# Substitutions in a minibinder against anaerobic ribonucleoside-triphosphate reductase-activating protein

The target is anaerobic ribonucleoside-triphosphate reductase-activating protein.

Target sequence: MKIKLAGLVADSIVDGPGFRFTVFTQGCPHHCEGCHNPDTHDFNGGRYADCDRIIEKIKENKLTAGVTFSGGEPFCQPEPCAYMAKKLKDLGYHLMAFTGYTFEQLLDMSEKDKNVNNFLNLLDVIIDGKFILAQRSLELRYKGSKNQRTIDVKESIKQGRAVEIEI

Starting binder: SSPRERLFLRFVLKHGTDLSDEEIDEFLEYVMDIFRNRAERGADKDPEFLFKQFLNTISDEELEAWVQIQLKKFRKKLEAERQ

Folding the sequences together gives this model.
């Protein structure tokens, strides 16, 4: 199984609680106002990597509390992301994703795409919503802008609505 | 410089006593490259803002631990360059 990557970062402390291994996916359909990153919007950019090799790199890192999917838009590569998420969840990792979609949009997408559904249901937390430069703040932890939400995925699916938490 | 930036530098100097002044400057550039690479990959393209936000929201204990980890990686990089 291959995933198109923008990059990998071990020992991140800006992508969720504890030390995270962050998987930056390549390709983003979102045109966030104030976003100046045309390179991550390019679905033809980045490089393909073997998901199993990435998982082995994650397992080798003793500091890893969890894995965060970020970069462009992880839900645009739902099959390789779901594949990785399943194996990582079975290994006991805490799983997060940053997404420009809202939780409500992801629920709608999950009804039409089994890979989106599988990936979403394996995540513990998402930070949802587009980055908005005008709402950027130095006080935000993990969020890029104030409009974004930190969502407990399992509880939100159970209740059928977004359930916000602090992490 | 802000109080959070001064704290960061204090941790760098506390844990980087084996590094020359030039190597400390190289380390600071190494740290900024982390935030430049993050800016290139994410929605917010301002690496200085990302670094300031990181410093402002991280606990003192987490910042010190992170500095120690980055210094360890940087020392390995210096060792490799001398080979």
């Amino acid at each position: 199984m291959k995933i198109k990557l923008a990059g990998l970062v071990a020992d991140s402390i800006v992508d969720g609680p504890g030390f995270r291994f962050t998987v930056f996916t390549q390709g983003c359909p979102h045109h966030c106002e104030g976003c100046h990153n045309p390179d991550t919007h390019d679905f033809n950019g980045g490089r393909y990597a073997d998901c199993d090799r990435i998982i082995e790199k994650i397992k080798e890192n003793k500091l890893t509390a969890g894995v965060t999917f970020s970069g462009g838009e992880p839900f645009c590569q739902p099959e390789p992301c779901a594949y990785m998420a399943k194996k990582l969840k079975d290994l006991g990792y805490h799983l997060m994703a940053f997404t420009g979609y809202t939780f409500e949009q992801l629920l709608d997408m999950s009804e039409k795409d089994k890979n989106v559904n599988n990936f979403l249901n394996l995540l513990d937390v998402i930070i949802d919503g587009k980055f908005i430069l005008a709402q950027r703040s130095l006080e935000l932890r993990y969020k890029g802008s104030k409009n974004q939400r930190t969502i407990d995925v399992k509880e939100s699916i159970k209740q059928g609505r977004a359930v916000e938490i602090e992490i | 410089s802000s109080p959070r930036e001064r704290l960061f530098l204090r941790f760098v100097l506390k844990h980087g006593t084996d590094l020359s002044d030039e190597e400390i400057d190289e380390f600071l550039e190494y740290v900024m490259d982390i935030f430049r690479n993050r800016a290139e990959r994410g929605a917010d393209k301002d690496p200085e803002f990302l670094f300031k936000q990181f410093l402002n929201t991280i606990s003192d204990e987490e910042l010190e631990a992170w500095v120690q980890i980055q210094l360890k990686k940087f020392r390995k990089k210096l060792e490799a360059e001398r080979q």

All structures and binding effects described here are computed, not measured.

## Q53K

The first candidate puts lysine in place of binder Gln53 on helix 3. The glutamine hydrogen-bonds to the backbone of target Ser137 and Leu140 and rests against Leu138.

The modelled interaction gets much stronger, and this becomes the baseline. Lys53 keeps the Leu138 contact and hydrogen-bonds to the backbone of target Leu140 and Lys143. Its longer reach and charged amine probably suit the carbonyl oxygens of this loop. Contacts also shift on binder helix 2, where Arg41 picks up target Ala6 while Arg38 and Glu40 let go of target Val14 and Asn37, respectively.

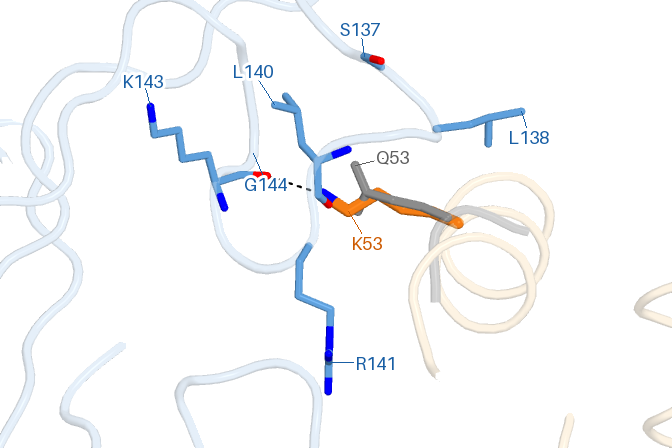
Q53K, with the old side chain in gray, the new one in orange, and target residues including Ser137, Leu138, Leu140 and Lys143 in blue. Each close-up shows one of several predicted models, with close polar atoms joined by dashes; the text goes by what most predictions agree on, which may be fewer bonds.

## D46E

Binder Asp46, a loop residue that forms a salt bridge with target Arg136, is lengthened to glutamate.

This is expected to hurt badly, so the baseline stays. Glu46 still pairs with Arg136, and the contacts don't explain the drop. The extra methylene may fit the binder loop poorly.

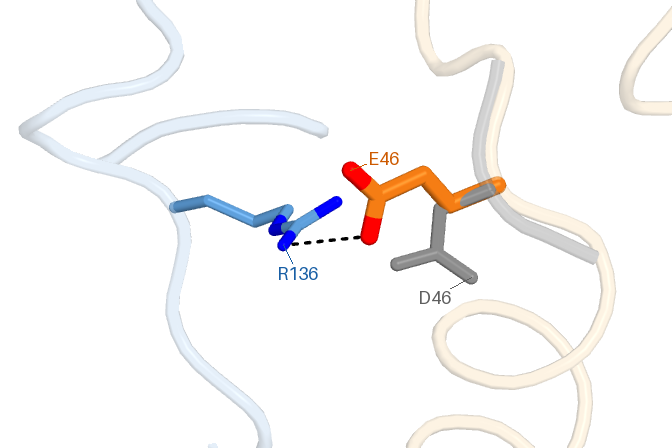
D46E beside target Arg136.

## A43G

In the same binder loop, Ala43 leans on target Phe131. Glycine removes its methyl group.

The substitution is computed to be highly unfavorable, and the binder can no longer be placed reliably on the target. Losing a small hydrophobic contact and loosening the loop are both plausible causes.

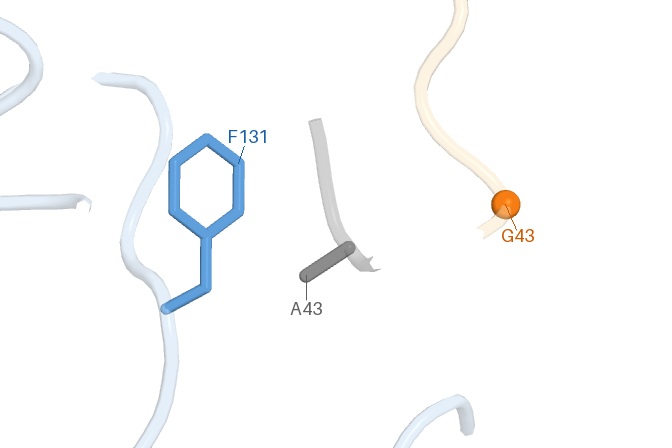
A43G overlaid on the baseline pose, near target Phe131.

## F49I

Binder Phe49 on helix 3 lies along target Arg136, Ser137 and Leu138. This candidate swaps it for isoleucine.

The modelled interaction gets far weaker, with no trustworthy bound arrangement to inspect. Isoleucine is still hydrophobic, but a short, branched side chain probably cannot cover this loop as a flat ring does.

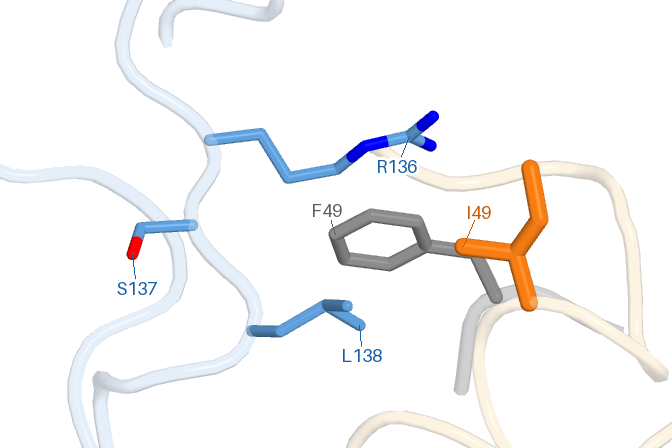
F49I superimposed on the baseline pose, with target Arg136, Ser137 and Leu138.

## K73Y

Here tyrosine replaces binder Lys73, the helix 4 residue that forms a salt bridge with target Asp11.

The change is expected to hurt a great deal. Tyr73 only grazes target Asp11 and Leu63, and a new contact between binder Lys45 and target Asn37 does not compensate. The likely cost is giving up a charge pair for a ring that finds little to lie against.

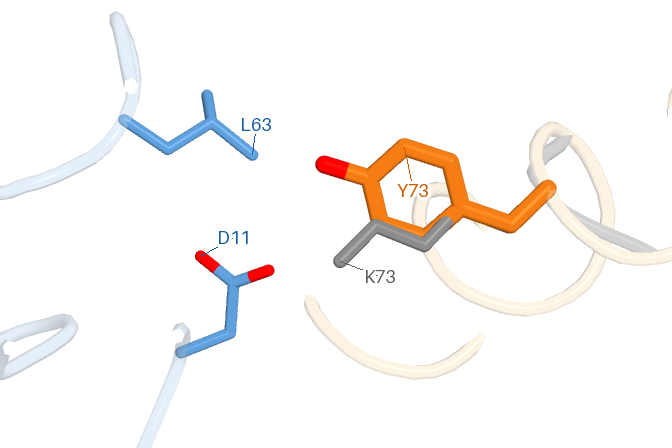
K73Y near target Asp11 and Leu63, with the earlier binder overlaid on the new pose.

## F49A/E62R

Two binder residues change together. Phe49, which covers target Arg136 to Leu138, becomes alanine, and Glu62 on helix 4, which pairs with target Arg141, becomes arginine.

The pair is computed to be very unfavorable and yields no dependable model of the complex. Removing the ring and placing a positive charge near Arg141 could each do harm, but their shares cannot be separated.

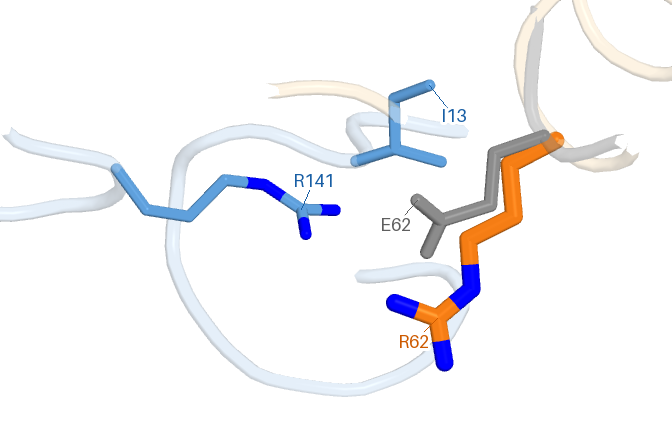
E62R laid over the baseline pose, with target Ile13 and Arg141.

## F54M/I69V

Binder Phe54 on helix 3, in contact with target Ile13 and Val14, becomes methionine. Binder Ile69 on helix 4, seated against target Asp11, Phe19 and Leu63, becomes valine.

The modelled interaction gets stronger, and both substitutions join Q53K in the baseline. The new residues keep the same partners, while binder Glu62 gains contact with target Ile13 and binder Trp66 with target Phe19. Trimming bulk may let the helices settle more comfortably on this patch, though neither substitution can be credited alone.

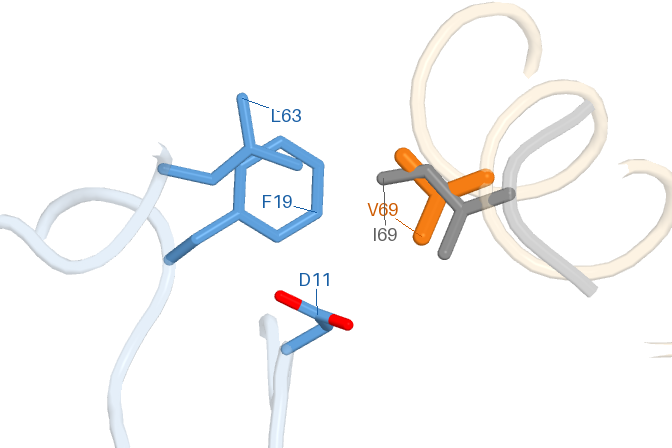
I69V among target Asp11, Phe19 and Leu63.

## K45Q/T57Y

This candidate puts glutamine at binder Lys45, a loop residue now touching target Cys35 and Asn37. It also puts tyrosine at binder Thr57 on helix 3, which sits against target Glu139 and Arg141.

Together they are expected to hurt severely. Gln45 only skims target His36 and Asn37. Tyr57 contacts target Leu140 and Arg141, with a backbone hydrogen bond to the latter, but binder Glu62 loses both its Arg141 salt bridge and its Ile13 contact. Binder Arg41 also loses a hydrogen bond to target Ala6. The large ring may disturb the pairing at Arg141, although K45Q could contribute too.

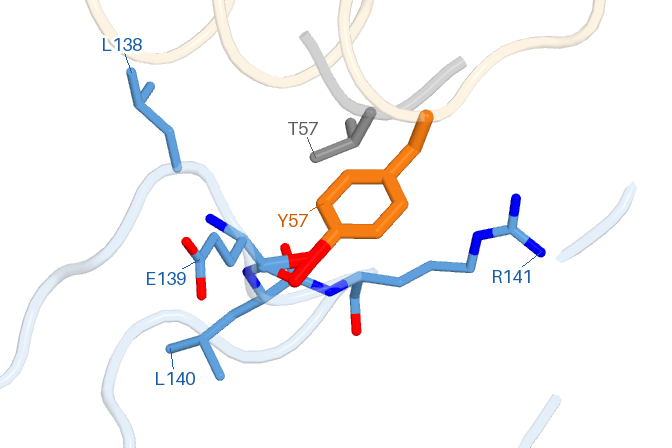
T57Y alongside target Leu138, Glu139, Leu140 and Arg141.

## R38N/A43T

Binder Arg38 on helix 2, the salt-bridge partner of target Asp15, becomes asparagine, while binder Ala43, against target Phe131, becomes threonine.

The modelled interaction gets much weaker, and the binder's placement is too uncertain to read contacts from. Asparagine cannot supply the positive charge, and branched threonine may crowd the loop. Either or both could be responsible.

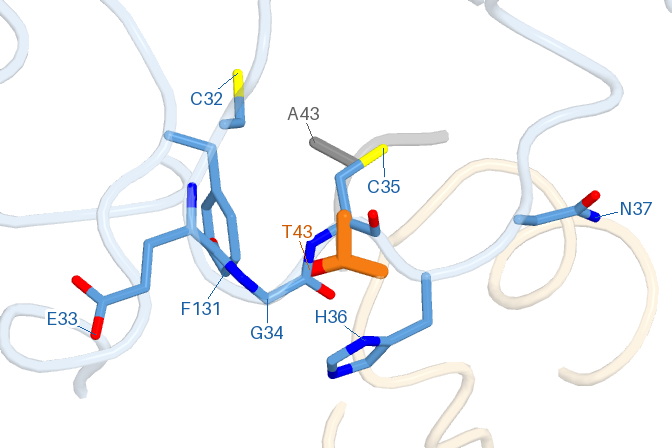
A43T overlaid on the baseline pose, with target Cys32 through Asn37 and Phe131.

## I58S

Binder Ile58, in the loop after helix 3, rests on target Ile13. Serine makes the position small and polar.

The substitution is computed to be favorable and is carried into the baseline. Ser58 hardly reaches Ile13, but helix 4 rearranges its contacts. Binder Ala65 now meets target Phe19, and binder Trp66 trades its Phe19 contact for a hydrogen bond to the backbone of target Asp11. Binder Glu62 comes off target Ile13. The benefit is probably indirect, with the smaller residue allowing helix 4 to sit differently.

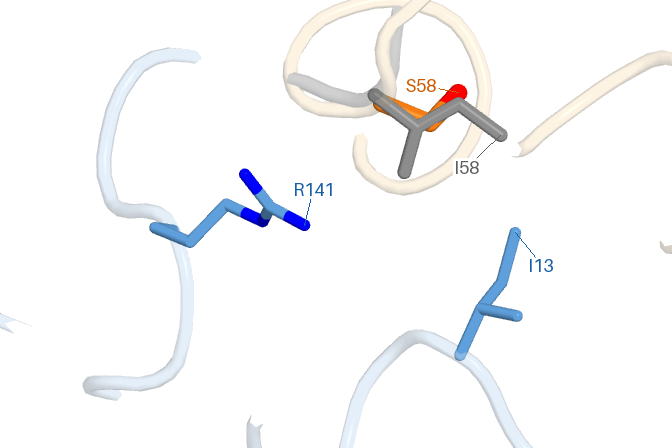
I58S near target Ile13 and Arg141.

## D33N

Binder Asp33 on helix 2 has no consistent contact with the target. Asparagine removes its charge while keeping its size.

The modelled interaction is essentially unchanged, and the baseline keeps aspartate. Asn33 finds no regular partner either, which probably explains why the charge matters little.

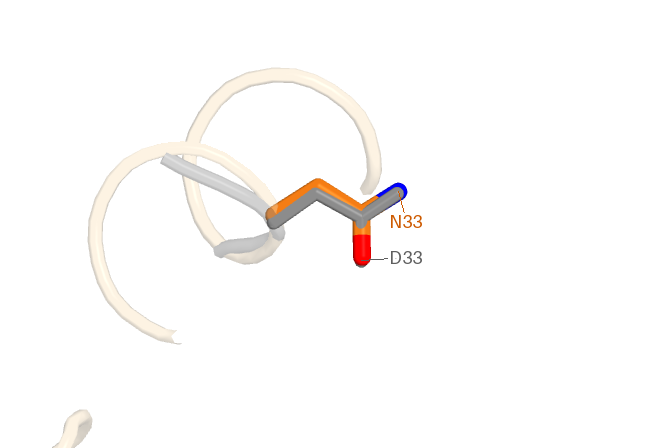
D33N, with no target residue close enough to be drawn.

## E40D/E62P

Aspartate replaces binder Glu40, a helix 2 residue with no stable target partner in the baseline. Proline replaces binder Glu62, which pairs with target Arg141.

The combination is expected to hurt. Asp40 brushes target Phe24, Thr40 and Gly71, and Pro62 has only a glancing contact with target Ile13. Binder Ala39 moves onto target Ala6 and Phe24 as binder Arg41 loses its packing there and on Gly7. The missing salt bridge, a proline in a helix and the reshuffled helix 2 contacts are all possible causes.

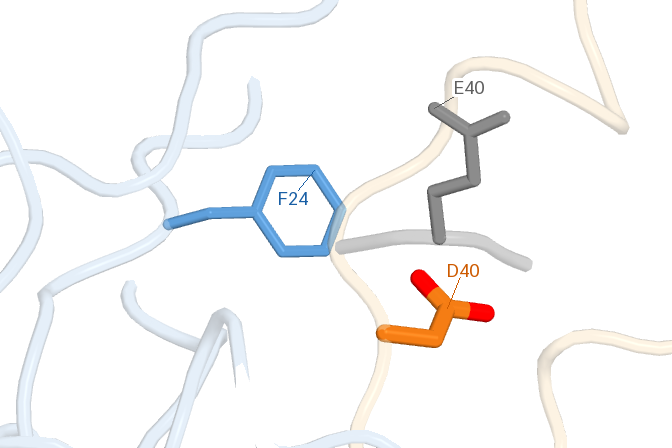
E40D near target Phe24, with the earlier binder superimposed on the new pose.

## R38Q/F49R

Binder Arg38, which pairs with target Asp15 and touches Phe24, becomes glutamine. Binder Phe49, on target Arg136 to Leu138, becomes arginine.

This candidate is computed to be unfavorable. Gln38 contacts target Val9 but makes no salt bridge. Arg49 keeps target Leu138 while bringing a positive charge close to Arg136. Binder helix 2 gains backbone hydrogen bonds to target Gly7 and Asn37, but binder Ala43 leaves target Phe131. Poorer charge matching at both substituted sites is a reasonable explanation.

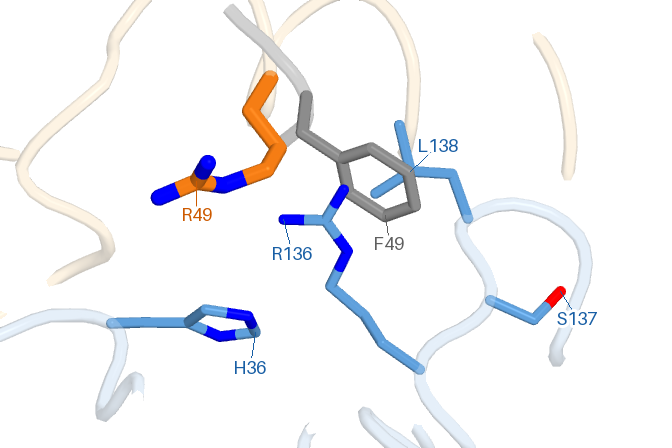
F49R with target His36, Arg136, Ser137 and Leu138.

## R41T/N56W

Binder Arg41 on helix 2 lies across target Ala6, Gly7 and Phe24 and hydrogen-bonds to the Ala6 backbone. Binder Asn56 on helix 3 hydrogen-bonds to the backbone of target Leu138. They become threonine and tryptophan, respectively.

The modelled interaction gets weaker. Thr41 retains only the packing against Ala6 and Phe24, and Trp56 makes scant contact with Leu138 despite its size. The loss of hydrogen bonding to the target backbone probably matters, though neither site is tested alone.

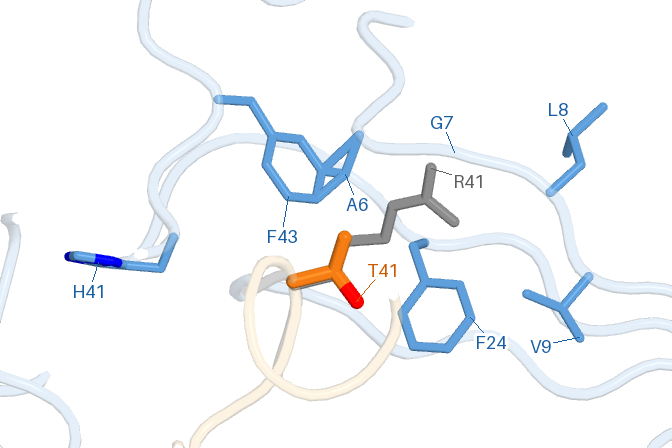
R41T with nearby target residues, including Ala6, Gly7, Val9 and Phe24.

## R38K

Binder Arg38, with its salt bridge to target Asp15 and its contact with Phe24, now becomes lysine.

The computed effect is about neutral, so arginine stays. Lys38 preserves the salt bridge and leans on target Val9 instead of Phe24. This suggests that a positive charge with enough reach matters more than the exact side chain. That fits the poorer asparagine and glutamine candidates, although each carries a second substitution.

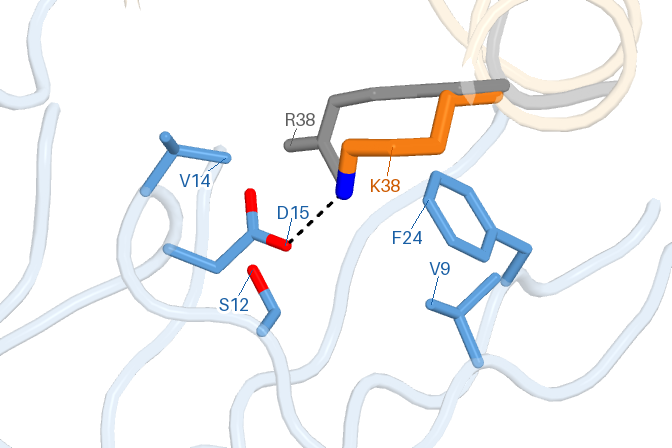
R38K among target Val9, Ser12, Val14, Asp15 and Phe24.

## A43S

Serine adds a hydroxyl to binder Ala43, the loop residue against target Phe131.

This is expected to make little difference, and the baseline keeps alanine. Ser43 holds the same contact. Given the glycine result, the position seems to need a beta carbon while tolerating a small polar addition.

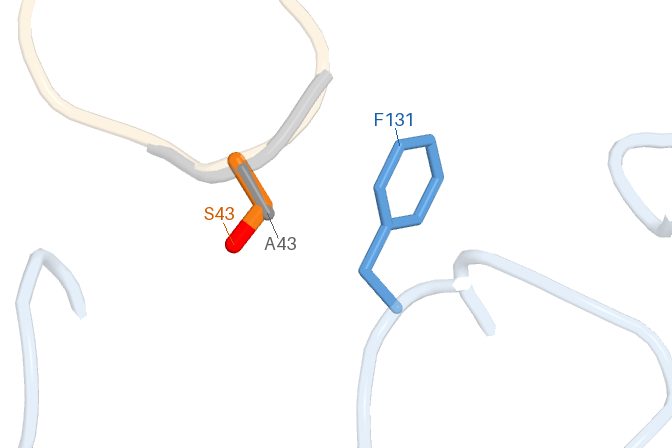
A43S beside target Phe131.

## E62D

Binder Glu62, the partner of target Arg141, is shortened to aspartate.

The substitution is computed to be unfavorable. Asp62 makes no salt bridge and only brushes target Ile13. With the charge unchanged, the likely problem is that the carboxylate no longer reaches Arg141.

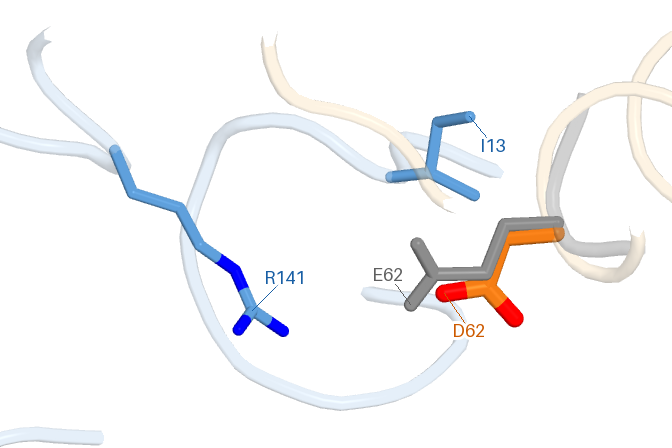
E62D near target Ile13 and Arg141.

## F49I with F54M/I58S/I69V present

Isoleucine again replaces binder Phe49, which still lies along target Arg136, Ser137 and Leu138 in the current baseline.

The modelled interaction gets far weaker, and phenylalanine stays. This time the contacts can be read: Ile49 touches Arg136 and Leu138 but misses Ser137. Binder Asp46 loses its salt bridge to target Arg136, binder Asn56 its hydrogen bond to target Leu138, and binder Arg41 its packing on target Ala6. The ring appears to help hold neighboring interactions in register.

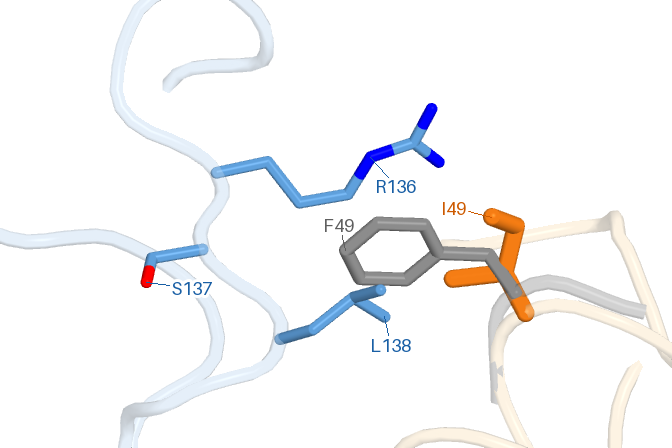
F49I against target Arg136, Ser137 and Leu138.

## Q53K/F54M/I58S/I69V

The best design in the series carries Q53K/F54M/I58S/I69V. Its predicted interaction is much stronger than that of the starting binder, and its interface is modelled with confidence.

Final binder: SSPRERLFLRFVLKHGTDLSDEEIDEFLEYVMDIFRNRAERGADKDPEFLFKKMLNTSSDEELEAWVQVQLKKFRKKLEAERQ

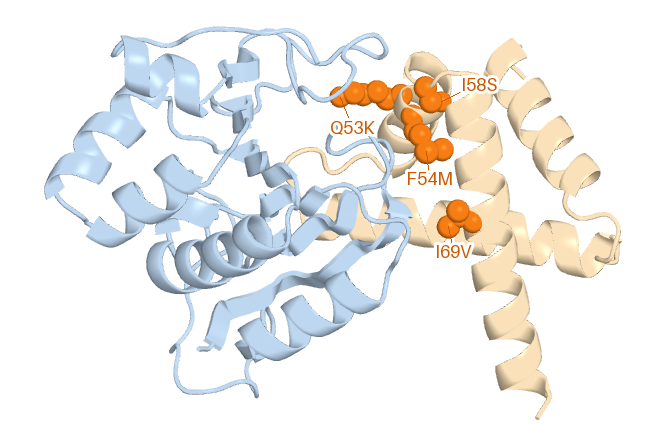
The whole final complex, with the target in pale blue, the binder in pale orange and the Q53K/F54M/I58S/I69V side chains as orange spheres.

## What this target wants from a binder

Along the target loop from Arg136 to Lys143, the predictions favor phenylalanine at binder position 49 and a lysine at 53 that can reach backbone carbonyls. Binder Asn56 and Thr57 add a hydrogen bond and compact packing. The target's arginines are best met by acids of a particular length: aspartate at binder 46, alongside Asp44, for target Arg136, and glutamate at binder 62 for target Arg141. Against target Phe131, alanine or serine suits binder position 43.

Toward the target's N-terminus, the models favor long, positive binder side chains: arginine or lysine at 38 for target Asp15, and lysine at 73 for target Asp11. Binder Arg41 covers target Ala6, Gly7 and Phe24. Around target Ile13 and Phe19, less bulk is preferred, with binder Met54 and Val69 as a pair and serine at 58, while Ala65 and Trp66 complete the patch.

The predictions argue against glycine at binder position 43, replacing the ring at 49, giving up the charge pairs, and assuming that aspartate and glutamate are interchangeable. Candidates with new aromatic residues at 56, 57 or 73 also fare worse in the models, though only the substitution at 73 is tested alone.